Scientist: The target is a CheW-like domain-containing protein from Desulfofervidus auxilii: MEEKQHFEETLLKEALSLRKGKIEEEKKTITEMIYFRLGKEYYAIRLKEAREISSRLPVYPVPGTESHILGVTNIRGEIIPVIDLKLRLDLGKTDLNESFYIIVIKAFEEPLAMAVDVVEDIVEVSEILPCDKGLLKGKIQIKEKVIGILDLKRVFYPDEE

The starting minibinder is: MEPVSIERILEILSRARELLEEAEREAGDELPDIRQIAIVLVPLLRELGDATIDEAIEYIKKEAGIDEDKYRSFFELLRKIFEEQ

All structures and effects here come from computation, not experiment. What does I9A/I37V/L44F do to the binder?

Colleague: Predicted affinity is much lower. Originally, I9 in helix 1 rests on target T65, I69 and P81. In helix 2, I37 meets target Y60, N74 and I79, and L44 meets target V62 and V72. The variant cannot be placed reliably, so I can only infer that shrinking two side chains while enlarging another spoils the fit.

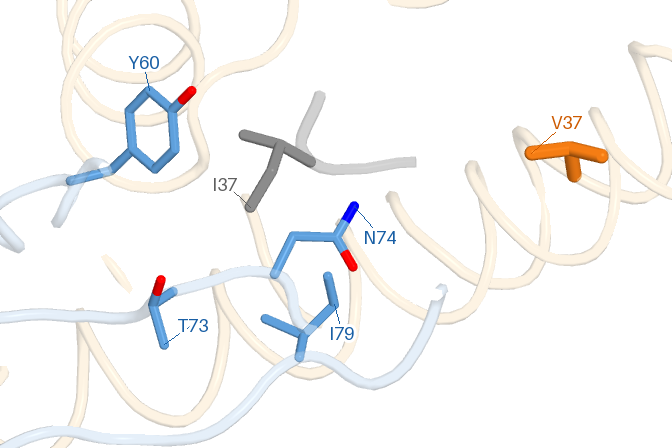
I37V laid onto the earlier pose, with the old side chain gray, the new one orange and target Y60, T73, N74 and I79 blue. These views use one predicted model apiece and draw its polar contacts as dashes; the text goes by what most predictions agree on, which may be fewer bonds.

Scientist: What about L10T/I37L?

Colleague: Computed binding goes down. Binder L10, in helix 1, lies against target P81, E110 and L112, whereas the smaller, polar threonine keeps only E110. Leucine at 37 retains target Y60 but loses N74 and I79. Either loss could be responsible.

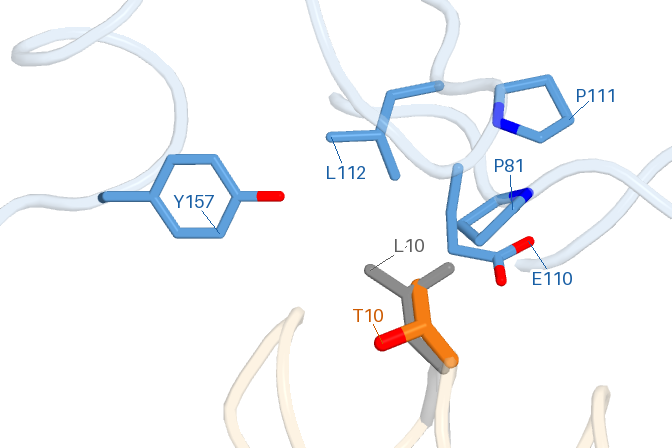
L10T beside target P81, E110 and L112.

Scientist: And I37L as part of E2Q/L13A/I37L?

Colleague: This is expected to be a weaker binder than the start. Binder E2, in the opening loop, only grazes target G64, but L13 in helix 1 covers target I79 and P81. Alanine probably gives up that cover, and I37L may contribute, though the variant's pose is too uncertain to tell.

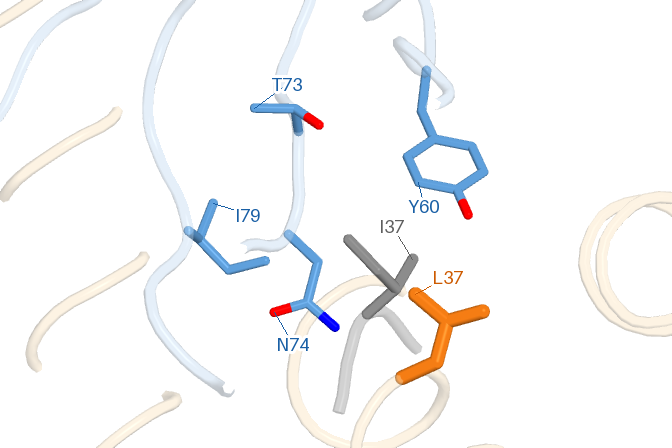
I37L with target Y60, N74 and I79.

Scientist: How does D33P/I37M/A64I fare?

Colleague: The modelled interface improves, making this variant the baseline. M37 keeps target Y60, N74 and I79 and adds V72 and T73, suggesting that a long, flexible side chain follows this strand well. P33 in helix 2 preserves the backbone hydrogen bond to target N74, and I64 in helix 3 touches target Y60 as alanine does. Binder I9 loses target T65. Methionine shows the clearest gain in contacts, but the three substitutions share the credit.

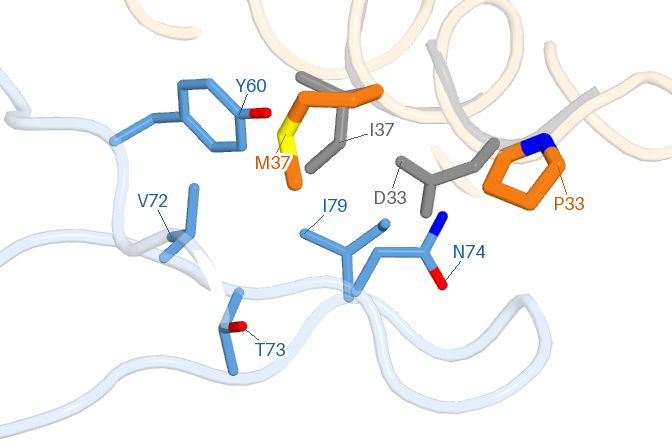
I37M and D33P with target Y60, V72, T73, N74 and I79.

Scientist: From there, what happens with I6L/L10A/L44G?

Colleague: Computed binding drops sharply. In the baseline, I6 of helix 1 sits against target P81, L112 and Y157, L10 shares much of that patch, and L44 covers target V72. No dependable pose emerges for the variant. Alanine and glycine plausibly remove too much nonpolar surface, and glycine may also loosen helix 2.

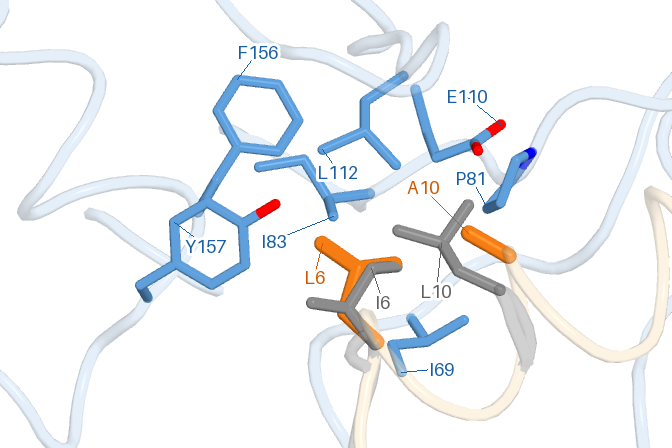
I6L and L10A near target P81, E110, L112 and Y157.

Scientist: What does I6N do alone?

Colleague: It is computed to be strongly unfavorable. Asparagine still touches target L112 and forms a hydrogen bond to the backbone of target F156, but loses P81 and Y157. A polar bond apparently cannot replace hydrophobic packing here.

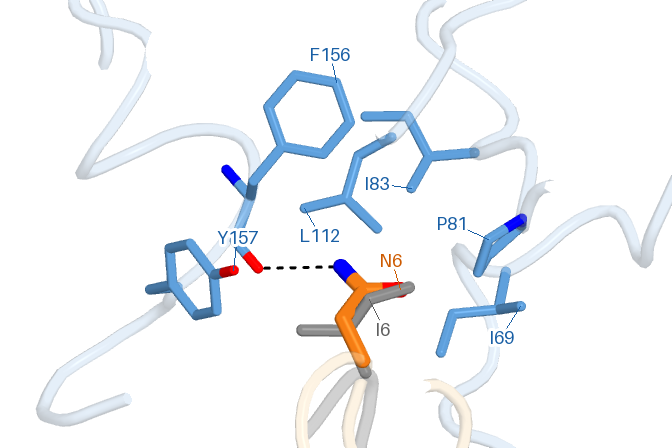
I6N among target P81, L112, F156 and Y157.

Scientist: And S5W/P33F?

Colleague: The modelled interface deteriorates badly. Binder S5, in the opening loop, just brushes target E66 and I69, while P33 bonds through its backbone to target N74. The bulky rings may be hard to accommodate, but without a trustworthy pose the cause stays open.

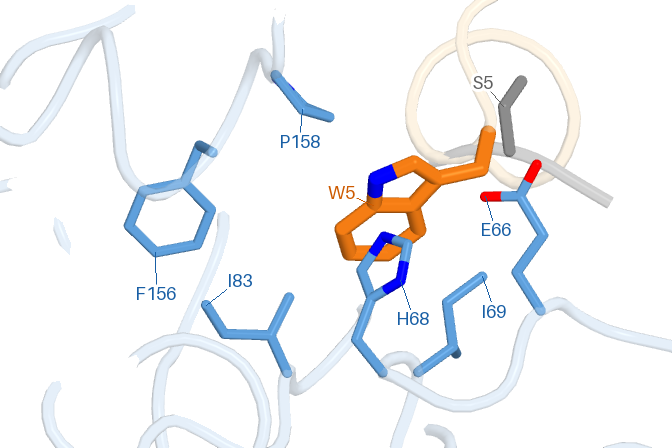
S5W near target E66, H68 and I69.

Scientist: What comes of V40M/L41P/E63D?

Colleague: A far weaker binder is expected. In helix 2, V40 normally contacts target I79 and L41 contacts target Y60, which E63 of helix 3 hardly reaches. The new contacts cannot be assigned with confidence. Proline within a helix disrupts backbone hydrogen bonding, so L41P is a reasonable suspect, though it is not isolated.

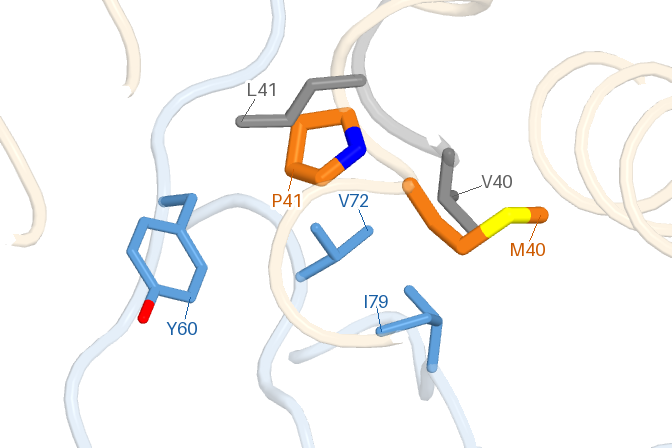
L41P and V40M with target Y60, V72 and I79.

Scientist: How about S5N/E7R?

Colleague: Predicted affinity is higher, and both substitutions carry forward. R7 in helix 1 keeps the contact with target Y157 and adds a salt bridge to target E160. A positive charge plausibly suits this acidic loop better than a negative one. N5 remains peripheral, while binder I9 regains target T65 and binder L48 picks up target V62.

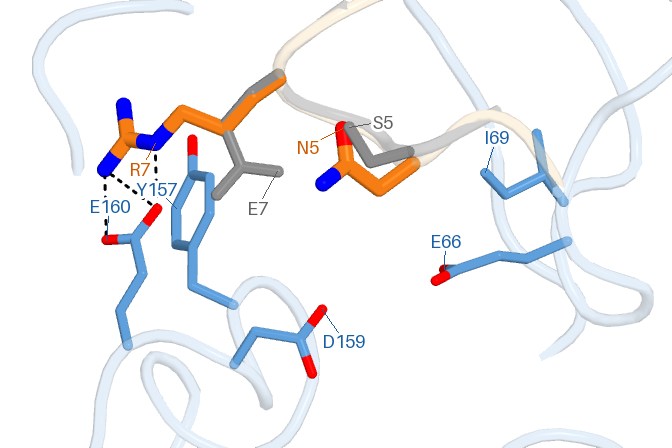
E7R and S5N with target E66, I69, Y157 and E160.

Scientist: What is the effect of L41M?

Colleague: Computed binding goes up, so M41 joins the baseline. The contacts do not explain why: leucine sits against target Y60, whereas methionine only skims target Y60, P61 and V72 in this model.

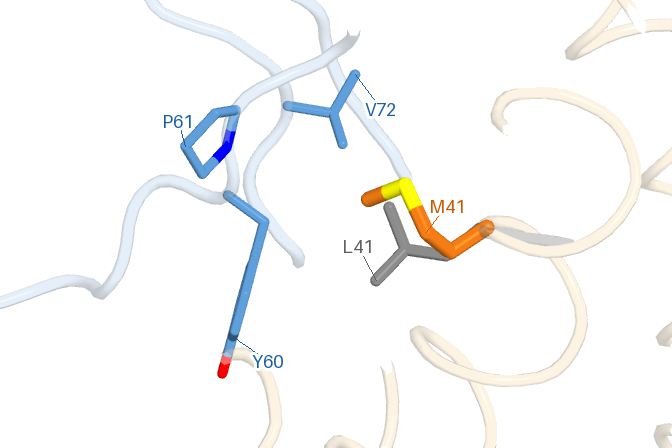
L41M beside target Y60, P61 and V72.

Scientist: And V4Y/R7V/L45V?

Colleague: Predicted affinity is about the same, and the baseline stays. In the opening loop, Y4 keeps the backbone hydrogen bonds to target G64 and E66 but loses valine's packing against G64 and T65. V7 gives up the salt bridge, retains target Y157 and adds P158. V45 in helix 2 still meets target P63. Gains elsewhere, including a salt bridge from binder R17 to target E110, may offset the losses.

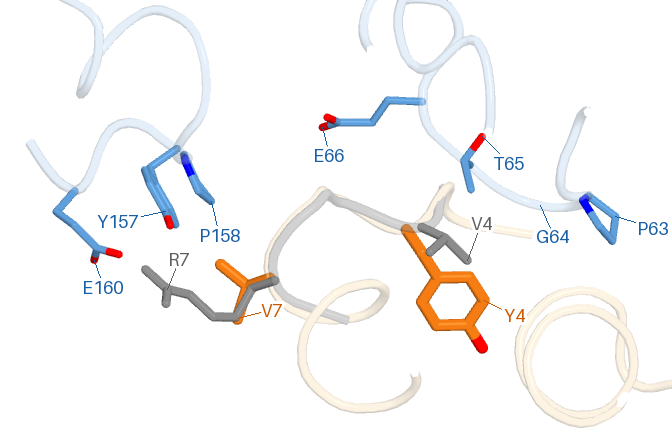
V4Y and R7V with target G64, T65, E66, Y157 and P158.

Scientist: What does I6M/I9L/I12V do?

Colleague: This helix 1 combination is computed to be favorable and becomes the baseline. M6 reaches target P81 as well as I69, L112 and Y157, which isoleucine touches in the preceding design. L9 keeps target P81 but loses I69, and position 12 has no lasting contact either way. Binder R17 gains a hydrogen bond to the backbone of target I79 and a salt bridge with E110. The helix may settle better as a whole, but no single substitution can be credited.

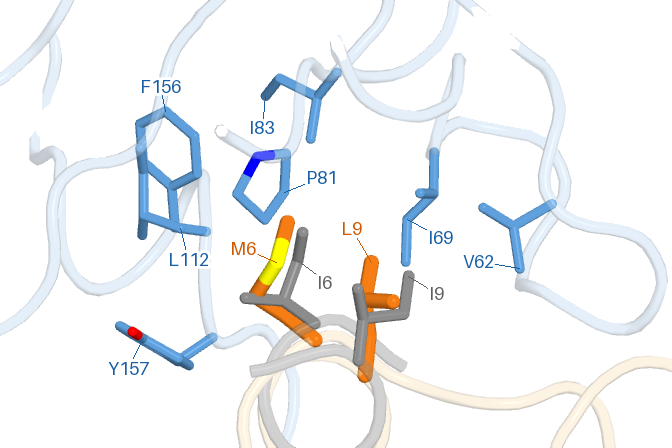
I6M and I9L among target I69, P81, L112 and Y157.

Scientist: What about R7K?

Colleague: Computed binding is essentially unchanged, and arginine stays. Lysine makes only glancing contact with target Y157 and E160, losing arginine's packing and salt bridge. That suggests the bridge is dispensable in this baseline.

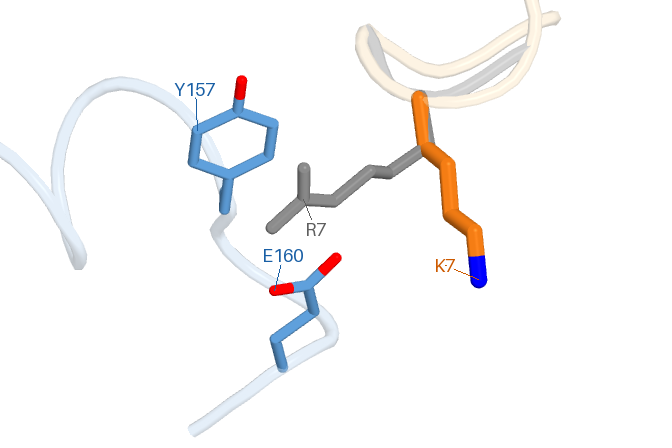
R7K beside target Y157 and E160.

Scientist: And L44Y?

Colleague: The modelled interface deteriorates greatly. Tyrosine keeps target V62, adds P63 and hydrogen bonds to its backbone, but leaves V72. Binder M41 also loses target Y60. The ring seems to fit poorly where leucine spans the two valines, which agrees with the earlier variant containing L44F.

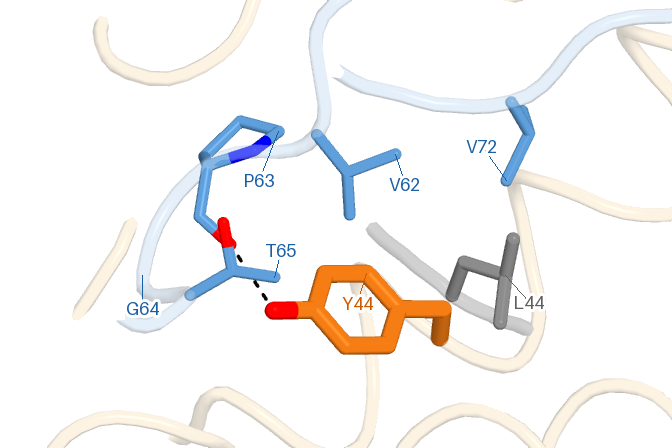
L44Y with target V62, P63 and V72.

Scientist: How does L13A/E30A/Q36E turn out?

Colleague: Predicted affinity is far lower. A13 no longer reaches target I79 and P81. In helix 2, E36 loses glutamine's hydrogen bond to target N74, perhaps because glutamate lacks the amide donor. Binder loop position 30 has no stable contact before or after. Binder R17 also loses its bonds to target I79 and E110, so several losses may add up.

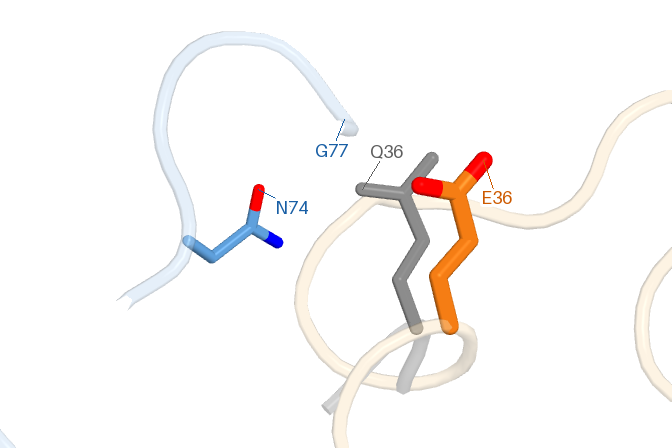
Q36E near target N74 and G77.

Scientist: What happens with M6W/M37F/I64V?

Colleague: It is expected to be a much weaker binder. W6 gains target V82, I83 and F156 but loses Y157. F37 keeps only target Y60 and I79, and V64 scarcely reaches Y60. Binder P33 loses its bond to target N74, and binder L10 leaves target P81. The large rings may displace their neighbors, so tryptophan's extra contacts need not mean a better overall fit.

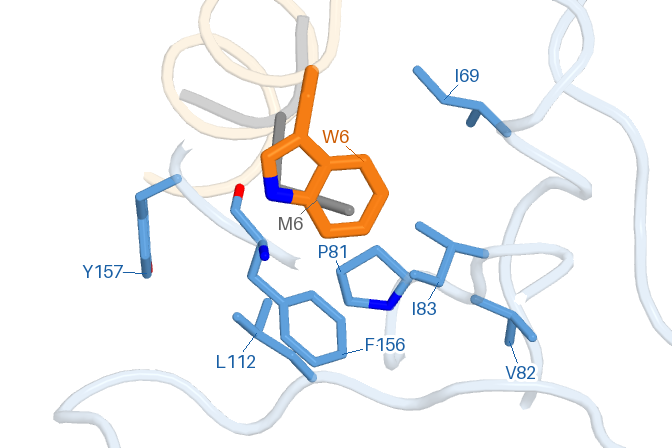
M6W among target I69, P81, V82, I83 and F156.

Scientist: And P3F/R7K/L20D?

Colleague: Computed binding falls steeply. In the opening loop, F3 adds target T65 to proline's contact with E66. K7 again loosens from target Y157 and E160, D20 in helix 1 loses leucine's faint touch on target G77, and binder M41 leaves target Y60. Since R7K alone is neutral, suspicion falls on the other two. Aspartate might destabilize the helix, but the contacts do not settle it.

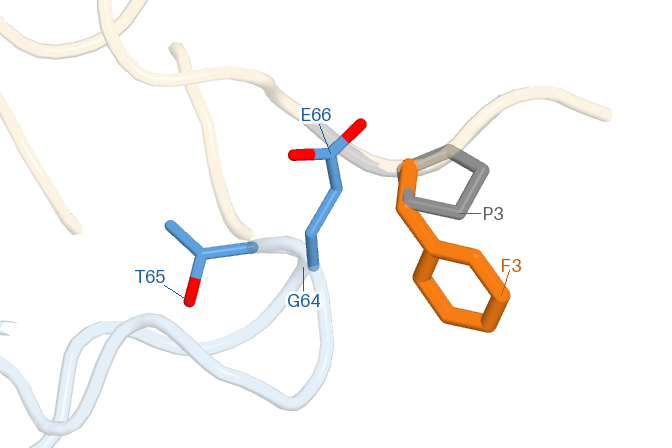
P3F beside target G64, T65 and E66.

Scientist: Which design is best overall?

Colleague: The one carrying S5N/I6M/E7R/I9L/I12V/D33P/I37M/L41M/A64I. Its interface is modelled with confidence, and its predicted affinity is much higher than at the start. Its sequence is: MEPVNMRRLLEVLSRARELLEEAEREAGDELPPIRQMAIVMVPLLRELGDATIDEAIEYIKKEIGIDEDKYRSFFELLRKIFEEQ

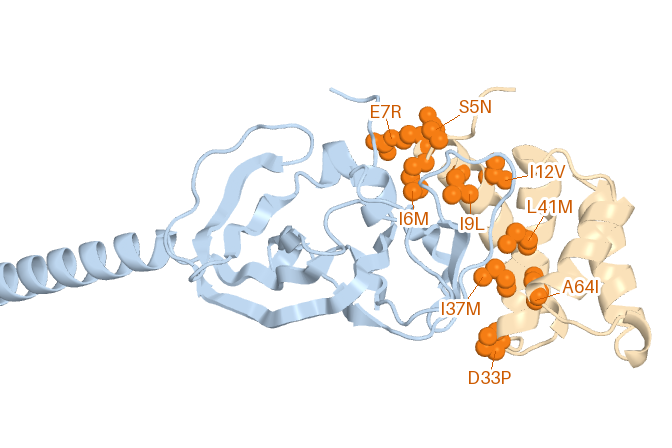
The final complex, with the target pale blue, the binder pale orange and side chains that differ from the start as orange spheres.

Scientist: So what does this target want from a binder?

Colleague: The predictions favor medium-sized, nonaromatic hydrophobic side chains along two helices. In helix 1, M6, L9, L10 and L13 cover the patch formed by target I69, I79, P81, L112 and Y157. In helix 2, flexible M37 reaches target Y60, I79 and the strand from V72 to N74, while L44 spans target V62 and V72. Methionine is preferred to leucine at binder position 41, and binder V40, L45, L48 and I64 extend the packing.

Polar contacts surround this core. Binder V4 pairs with the backbone of target G64 and E66, binder P33 and Q36 bond to target N74, and binder R17 engages target I79 and E110. Arginine and lysine serve about equally at binder position 7.

The predictions argue most directly against polar asparagine at 6 and bulky tyrosine at 44, even though each adds a hydrogen bond. With less certainty, because the substitutions come in groups, they also disfavor shrinking binder positions 9, 10, 13 or 44, putting valine, leucine or phenylalanine at 37, and placing proline in the middle of helix 2.